Biochemist: A leucine sits in a loop of otherwise mostly small residues at this site on PTS cellobiose transporter subunit IIB, from an unclassified Enterococcus.

The target sequence is: MEKVVFIDRSTLAGSLIKIFARNIQMLSEDQISVTVLTPERLASYRFSQEKIVLVDPLLSLTDPMIHQTIPPRIKRLSFPAKHYSGMNTEGILELIQQA

The starting minibinder, 79 residues long, is: GMVKLKVTFKDGRVVEREFDADTEEGIERALLWHHNEARQAEVDLIEITGDISDELARELQDHAEDIAEIIEMANRERQ

In silico complex, binder last:
Amino acid sequence: MEKVVFIDRSTLAGSLIKIFARNIQMLSEDQISVTVLTPERLASYRFSQEKIVLVDPLLSLTDPMIHQTIPPRIKRLSFPAKHYSGMNTEGILELIQQA
Amino acid sequence: GMVKLKVTFKDGRVVEREFDADTEEGIERALLWHHNEARQAEVDLIEITGDISDELARELQDHAEDIAEIIEMANRERQ
Repeated sequence: MEKVVFIDRSTLAGSLIKIFARNIQMLSEDQISVTVLTPERLASYRFSQEKIVLVDPLLSLTDPMIHQTIPPRIKRLSFPAKHYSGMNTEGILELIQQA
Repeated sequence: GMVKLKVTFKDGRVVEREFDADTEEGIERALLWHHNEARQAEVDLIEITGDISDELARELQDHAEDIAEIIEMANRERQ
């Protein structure tokens, strides 16, 4: 089981990032586990075996809250706006698998 | 309670739909519906009304603004 983190700007329970997270877990038949965090919760999150962090398109990877809190060993990418706007779960899954 | 999303497009068309604001499923459906409408044509205004808290109304409005910005980002990525 691979672990990934999505950084979500929204606090809504049904946000699109959370929908993506649920759909990735379903599409991967639970072989990928997704944890969704806001930037505030990221500051206290303890990384262990996470493969990749995908960050909301409206947040910058260079934001100190993002850049400084993710261990250097963990790959980080922006959630592609084209996949987000198109609800392209398979595109996000491919990104996770190729990491 | 029920929440109503009313979307007015730049060309003057108006669409609206009600959702159950008391469940996560209803909120998810509202967000997906709005997202789909905003992808179809340029939105001029969204109005959010109904029997909902001020906090939820603000969160829905913030989401609508975020979606518009992300769609613009996606369009720039294709150029």

How do they meet?

Structural biologist: That leucine is the target's Leu12, contacted by Leu31 on the binder's first helix and Glu59 and His63 on its second. The two helices also cover target Leu16, Ile19, Pro57, Leu58 and much of the stretch from Ala81 to Met87. All structures and binding effects here are computed, and only experiments could confirm them.

Biochemist: Each trial builds on the best design so far, the incumbent. What does R17K/E77S do to the start?

Structural biologist: Predicted affinity is higher, so this becomes the incumbent. Glu77, on the second helix, hydrogen-bonds to the backbone of target Lys82, which serine only grazes. Position 17, on a strand, has no steady target contact either way. Binder His63 gains contact with target Ser15 and a hydrogen bond to the Leu16 backbone, while binder Leu32 loses target Met87. Neither swap can take sole credit.

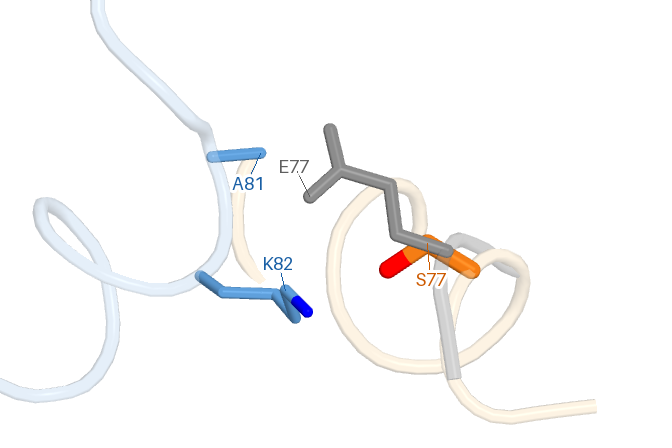
E77S beside target Ala81 and Lys82, with the old side chain gray, the new one orange and target residues blue. Dashes in these pictures mark polar contacts in a single prediction; some don't hold up in repeat predictions, and the text doesn't count them.

Biochemist: What about L31F/E65D?

Structural biologist: That is a large predicted loss. Phe31 reaches beyond target Leu12 to Gly14 and Ser15, but binder Glu59 loses its hydrogen bond to target Thr11, and binder His63 loses target Leu12 and the Leu16 backbone bond. Position 65 stays off the interface, so I suspect the ring crowds the loop.

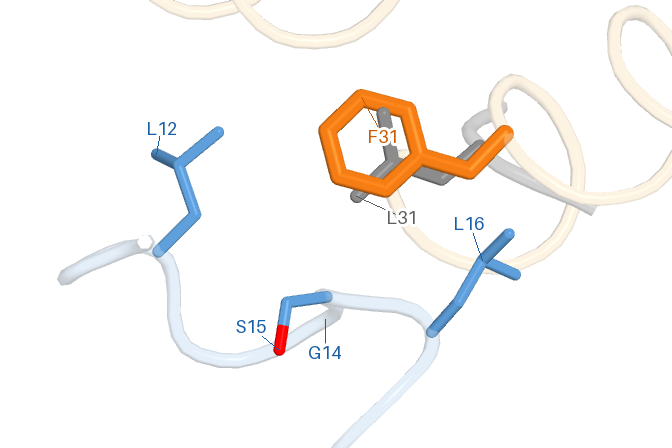
L31F with target Leu12, Gly14, Ser15 and Leu16.

Biochemist: And L31F/E59D?

Structural biologist: Predicted affinity is much lower. Phe31 spreads along the same loop, and the shorter Asp59 keeps target Leu12 without bonding to Thr11. Binder His63 loses target Leu12, Ser15 and the backbone bond, although binder Leu32 recovers target Met87. Phenylalanine is the factor shared with the previous trial.

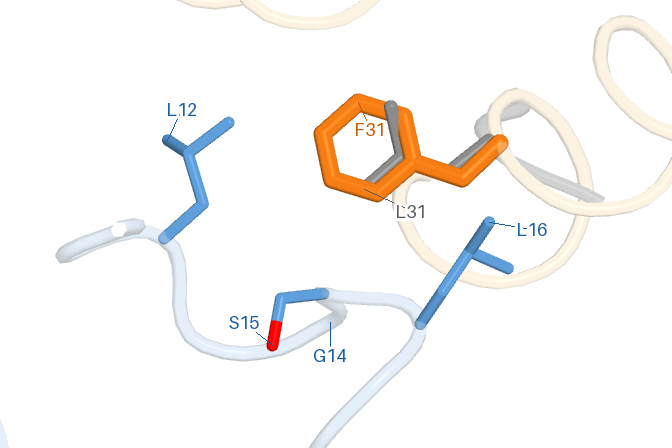
L31F against target Leu12, Gly14, Ser15 and Leu16.

Biochemist: How does E24D/I71L fare?

Structural biologist: It is predicted to weaken binding greatly. Position 24, on the first helix, still touches target Ala13, and position 71, on the second, still skims target Ser85, so the direct contacts explain little. Elsewhere, binder His63 gives up its recently gained contacts, and binder Ile67 loses target Tyr84.

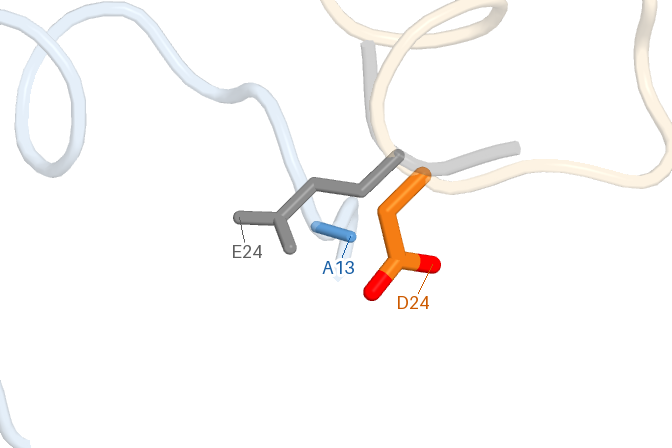
E24D next to target Ala13.

Biochemist: What happens with L31A/R39K?

Structural biologist: There is a large predicted loss, and the binder can no longer be placed reliably. In the incumbent, these first-helix residues meet target Leu12 and Gly86, respectively. Alanine removes hydrophobic surface and lysine shortens arginine's reach, so either might loosen the helix's hold.

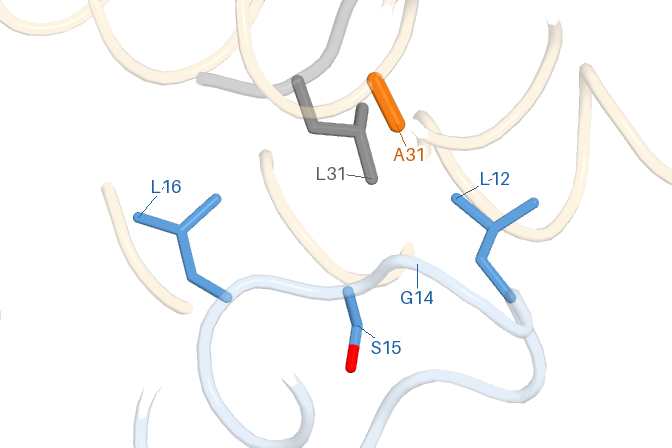
L31A laid onto the earlier design's pose, with target Leu12, Gly14, Ser15 and Leu16.

Biochemist: And L56I/A74G?

Structural biologist: Predicted affinity is far lower, with no dependable model of the complex. On the second helix, Leu56 only brushes target Leu12, whereas Ala74 rests against target Ala81 and Lys82. Glycine removes that methyl group and tends to destabilize helices, a plausible cause that this pair doesn't isolate.

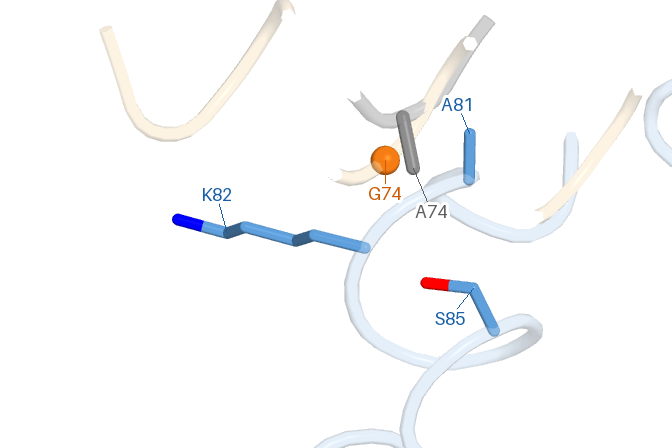
A74G near target Ala81, Lys82 and Ser85.

Biochemist: What does R39Q/E59R give?

Structural biologist: A large predicted loss, and an uncertain binding position. The incumbent's Arg39 touches target Gly86, while its Glu59 lies against target Leu12 and bonds to Thr11. Glutamine removes a charge, and arginine at 59 puts a bulky cation where a hydrogen-bond acceptor was. Either could matter.

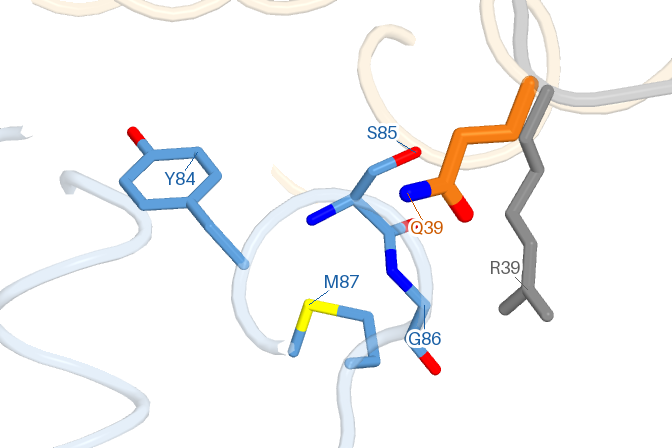
R39Q overlaid on the earlier design's pose, with target Tyr84, Ser85, Gly86 and Met87.

Biochemist: How about L32Y/I70T?

Structural biologist: The pair is predicted to weaken binding sharply, and no clear docking emerges. Binder Leu32 contacts target Ile19, and Ile70, on the binder's second helix, nestles among target Pro57, Leu58, Ala81 and Tyr84. Threonine may be too small and polar for that hydrophobic patch, and tyrosine too large at 32.

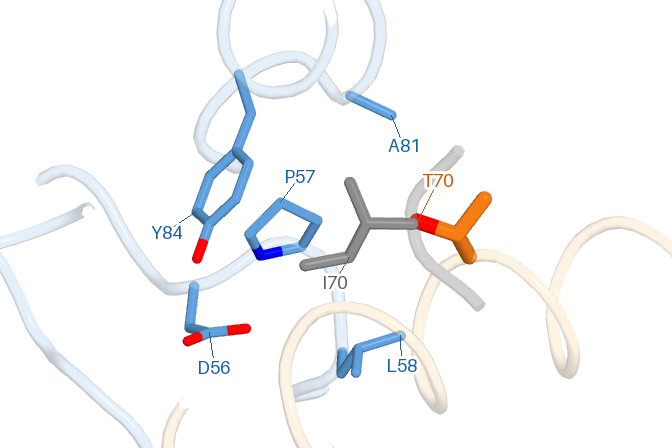
I70T laid onto the earlier design's pose, among target Asp56, Pro57, Leu58, Ala81 and Tyr84.

Biochemist: And the trial with E24S/E28N?

Structural biologist: Predicted affinity is much lower, without a trustworthy placement. On the incumbent's first helix, Glu24 touches target Ala13, while Glu28 lies along target Ile19 and forms a salt bridge with Arg22. Both replacements are shorter and neutral, so losing that charge pair may contribute.

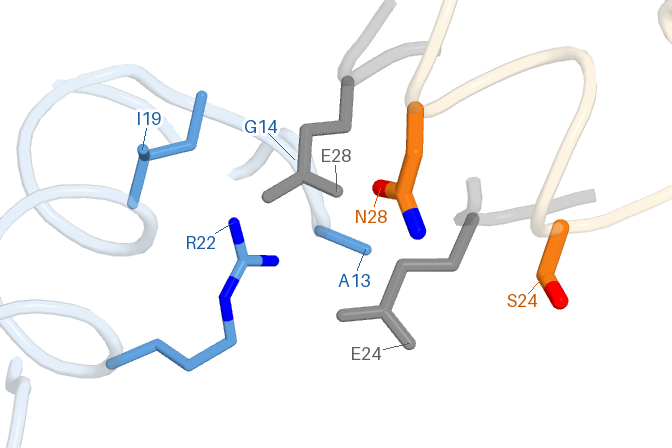
E28N and E24S overlaid on the earlier design's pose, with target Ala13, Gly14, Ile19 and Arg22.

Biochemist: What comes of E69K/I70L?

Structural biologist: A large predicted loss, with the bound arrangement unresolved. Binder Glu69 leans on target Leu58, beside the patch that binder Ile70 fills. Leucine stays hydrophobic but branches differently, so shape may matter there, though the charge reversal at 69 could equally be responsible.

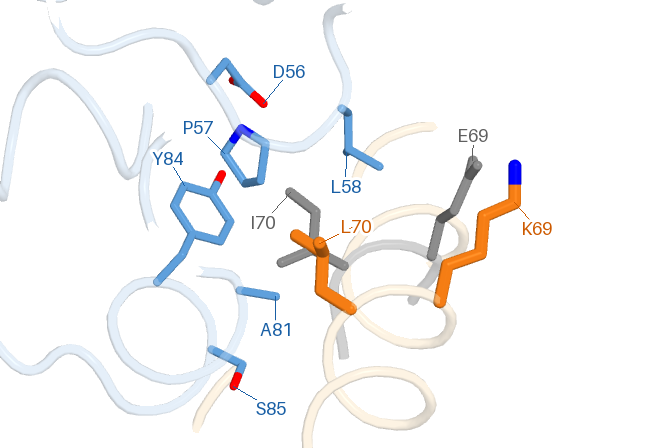
I70L and E69K with target Asp56, Pro57, Leu58, Ala81, Tyr84 and Ser85.

Biochemist: What about E59D/L60I?

Structural biologist: It is predicted to strengthen binding greatly, and both swaps join R17K/E77S in the incumbent. These second-helix residues still contact target Leu12, though the Thr11 hydrogen bond goes. Binder His35 gains a bond to the backbone of target Tyr84, binder His63 reaches target Ser10, and binder Ile71 settles against target Ser85. Meanwhile, binder Leu31, Arg39 and His63 lose packing against target Leu12, Gly86 and Leu16, respectively. I infer that the helices seat a little differently. Asp59 also appeared in a predicted loss alongside Phe31, so it guarantees nothing alone.

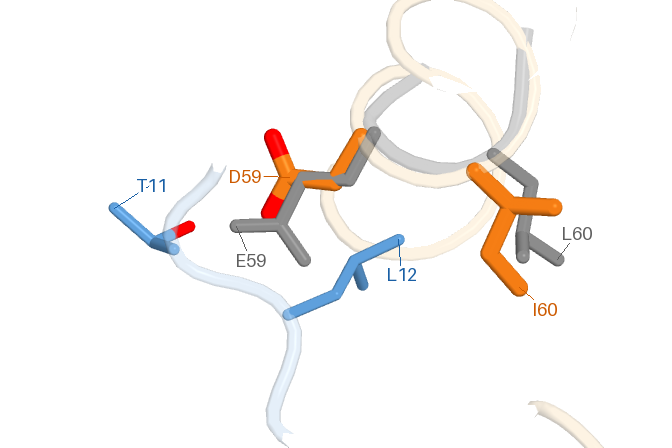
E59D and L60I beside target Thr11 and Leu12.

Biochemist: How does E24I/M73V compare with that incumbent?

Structural biologist: Its predicted affinity is far lower, and its placement is unreliable. Binder Glu24 meets target Ala13, and Met73, on the binder's second helix, spans target Pro57 and Ala81. Valine may fall short of them, and both replacements are beta-branched, which helices often tolerate poorly.

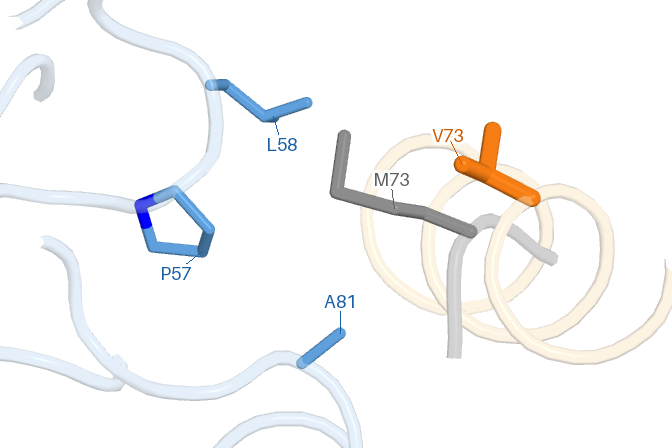
M73V near target Pro57, Leu58 and Ala81.

Biochemist: And L31F/E42P?

Structural biologist: That brings a large predicted loss. The incumbent's Leu31 now only skims the target around Leu12, and Phe31 merely grazes target Gly14. Yet binder Glu24, Ile60 and His63 lose target Ala13, Leu12 and Ser10, respectively. Position 42, in a binder loop, has no steady target contact, though proline could alter the backbone.

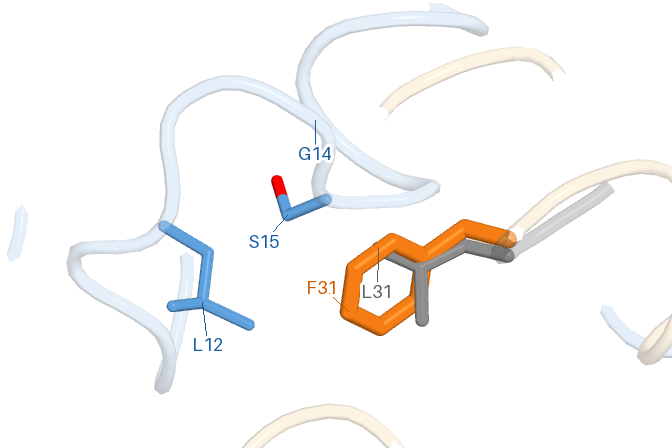
L31F with target Leu12, Gly14 and Ser15.

Biochemist: What does H35L/N75H do?

Structural biologist: Predicted affinity is about unchanged, so the incumbent stays. On the first helix, Leu35 keeps histidine's contacts with target Leu16, Ser85 and Met87 but lacks its hydrogen bonds to the Tyr84 and Ser85 backbone. Position 75 remains off the interface. Filling this space may matter more than making those bonds.

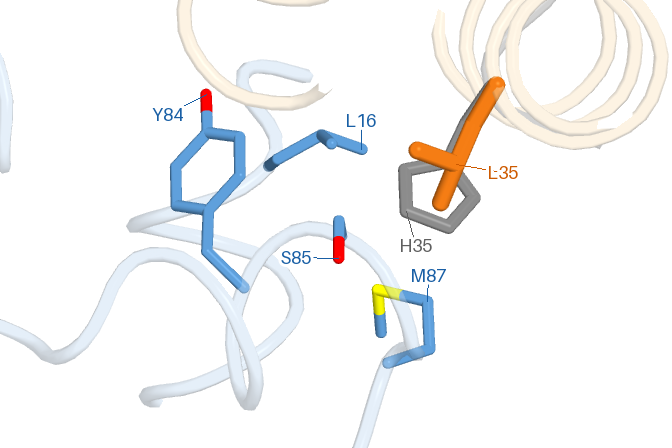
H35L among target Leu16, Tyr84, Ser85 and Met87.

Biochemist: How about L31F/E69A?

Structural biologist: The swaps are predicted to weaken binding substantially. Phe31 presses against target Gly14, and Ala69 scarcely reaches target Leu58, which glutamate contacted. Binder Ile60 and His63 both lose target Leu12, and the histidine also trades target Ser10 for Leu16. Both swaps could contribute.

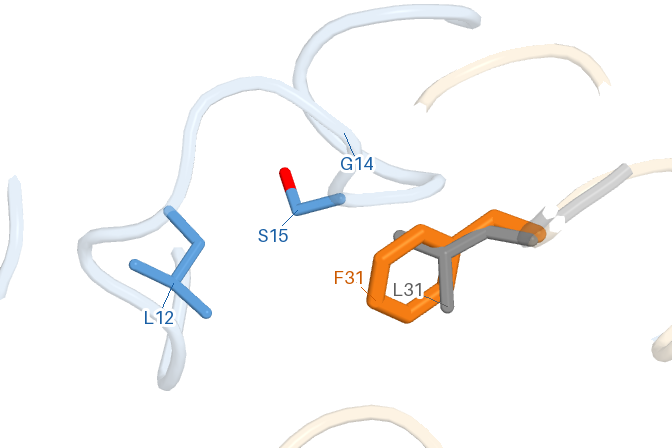
L31F beside target Leu12, Gly14 and Ser15.

Biochemist: And L31F/S77E?

Structural biologist: Predicted affinity is much lower. Unlike serine, the restored Glu77 contacts target Pro80 and Ala81 and bonds to the Ala81 and Lys82 backbone. But Phe31 meets target Gly14, while binder Ile60 loses target Leu12, binder His63 loses target Ser10, and binder His35 loses its bond to target Tyr84. The added bonds apparently cannot compensate.

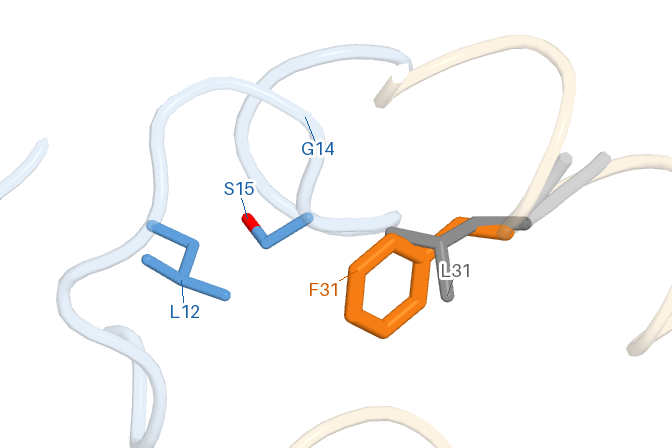
L31F near target Leu12, Gly14 and Ser15.

Biochemist: What happens with N36D/I48V?

Structural biologist: There is essentially no predicted gain or loss, and neither swap is kept. Position 36 on the first helix and position 48 on the third strand make no lasting target contact before or after, which fits that result.

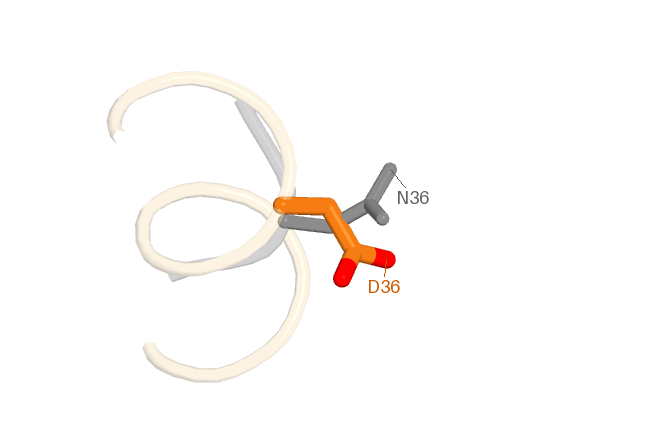
N36D, with no target residue close enough to be drawn.

Biochemist: What about K6R/L31F?

Structural biologist: The predicted loss is large. Position 6, on the first strand, stays clear of the target, while Phe31 contacts target Leu12 and Gly14. Binder Arg39 and Leu56 gain target Gly86 and Leu12, but binder His35, Ile60 and His63 suffer the same losses as with L31F/S77E. With such a mild partner swap, the ring looks like the cause.

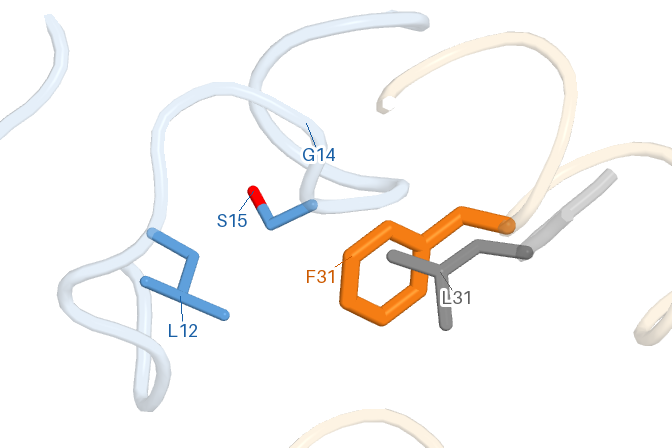
L31F alongside target Leu12, Gly14 and Ser15.

Biochemist: And E28I/E69L?

Structural biologist: Predicted affinity is far lower, with no convincing bound structure. The incumbent's glutamates lie against target Ile19 and Leu58, so hydrophobic replacements might seem suitable. However, isoleucine at 28, like asparagine earlier, cannot form the salt bridge to target Arg22, which may explain part of both results.

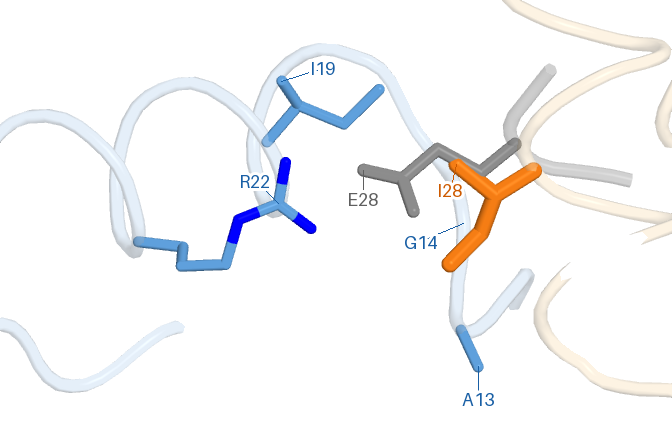
E28I laid onto the earlier design's pose, with target Ala13, Gly14, Ile19 and Arg22.

Biochemist: Which design comes out best overall?

Structural biologist: The one carrying R17K/E59D/L60I/E77S, with a confidently modelled interface and much higher predicted affinity than the start.

Its sequence is: GMVKLKVTFKDGRVVEKEFDADTEEGIERALLWHHNEARQAEVDLIEITGDISDELARDIQDHAEDIAEIIEMANRSRQ

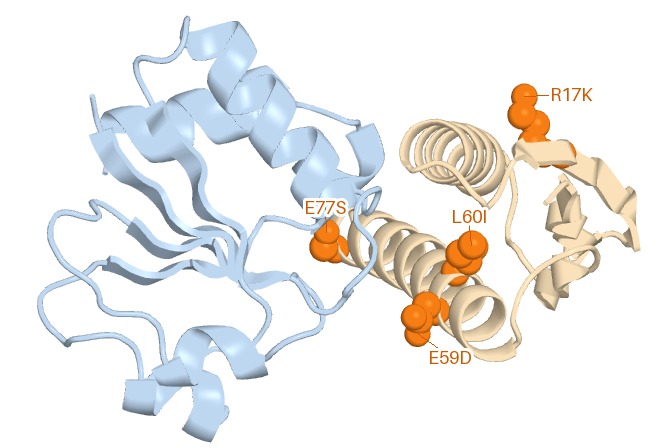
The whole final complex, with the target pale blue, the binder pale orange and side chains that differ from the start as orange spheres.

Biochemist: So what does this target want from a binder?

Structural biologist: The predictions favor a close fit around target Leu12, supplied by binder Asp59 and Ile60 together, with His63 lying along the loop and bonding to the target's Leu16 backbone. They favor hydrophobic side chains on the second helix, namely Ile67, Ile70, Ile71, Met73 and Ala74, over the target surface around Pro57, Leu58, Ala81 and Tyr84. On the first helix, Leu32 covers target Ile19 and Met87, and position 35 appears to accept histidine or leucine. Acidic binder residues Glu28 and Asp66 pair with target Arg22 and Arg9, while binder Glu24 and Glu69 touch target Ala13 and Leu58. The case for binder His63, Asp66 and Ile67 rests on modelled contacts alone.

The clearest thing to avoid is phenylalanine at binder position 31, which accompanies a large predicted loss in every pairing. Alanine also fares poorly in its one pairing, so leucine remains the favored choice. The predictions likewise disfavor removing the charge at 28, replacing Glu24, Arg39, Glu69 or Ile70, and trimming Met73 or Ala74, although paired swaps leave each position's share uncertain.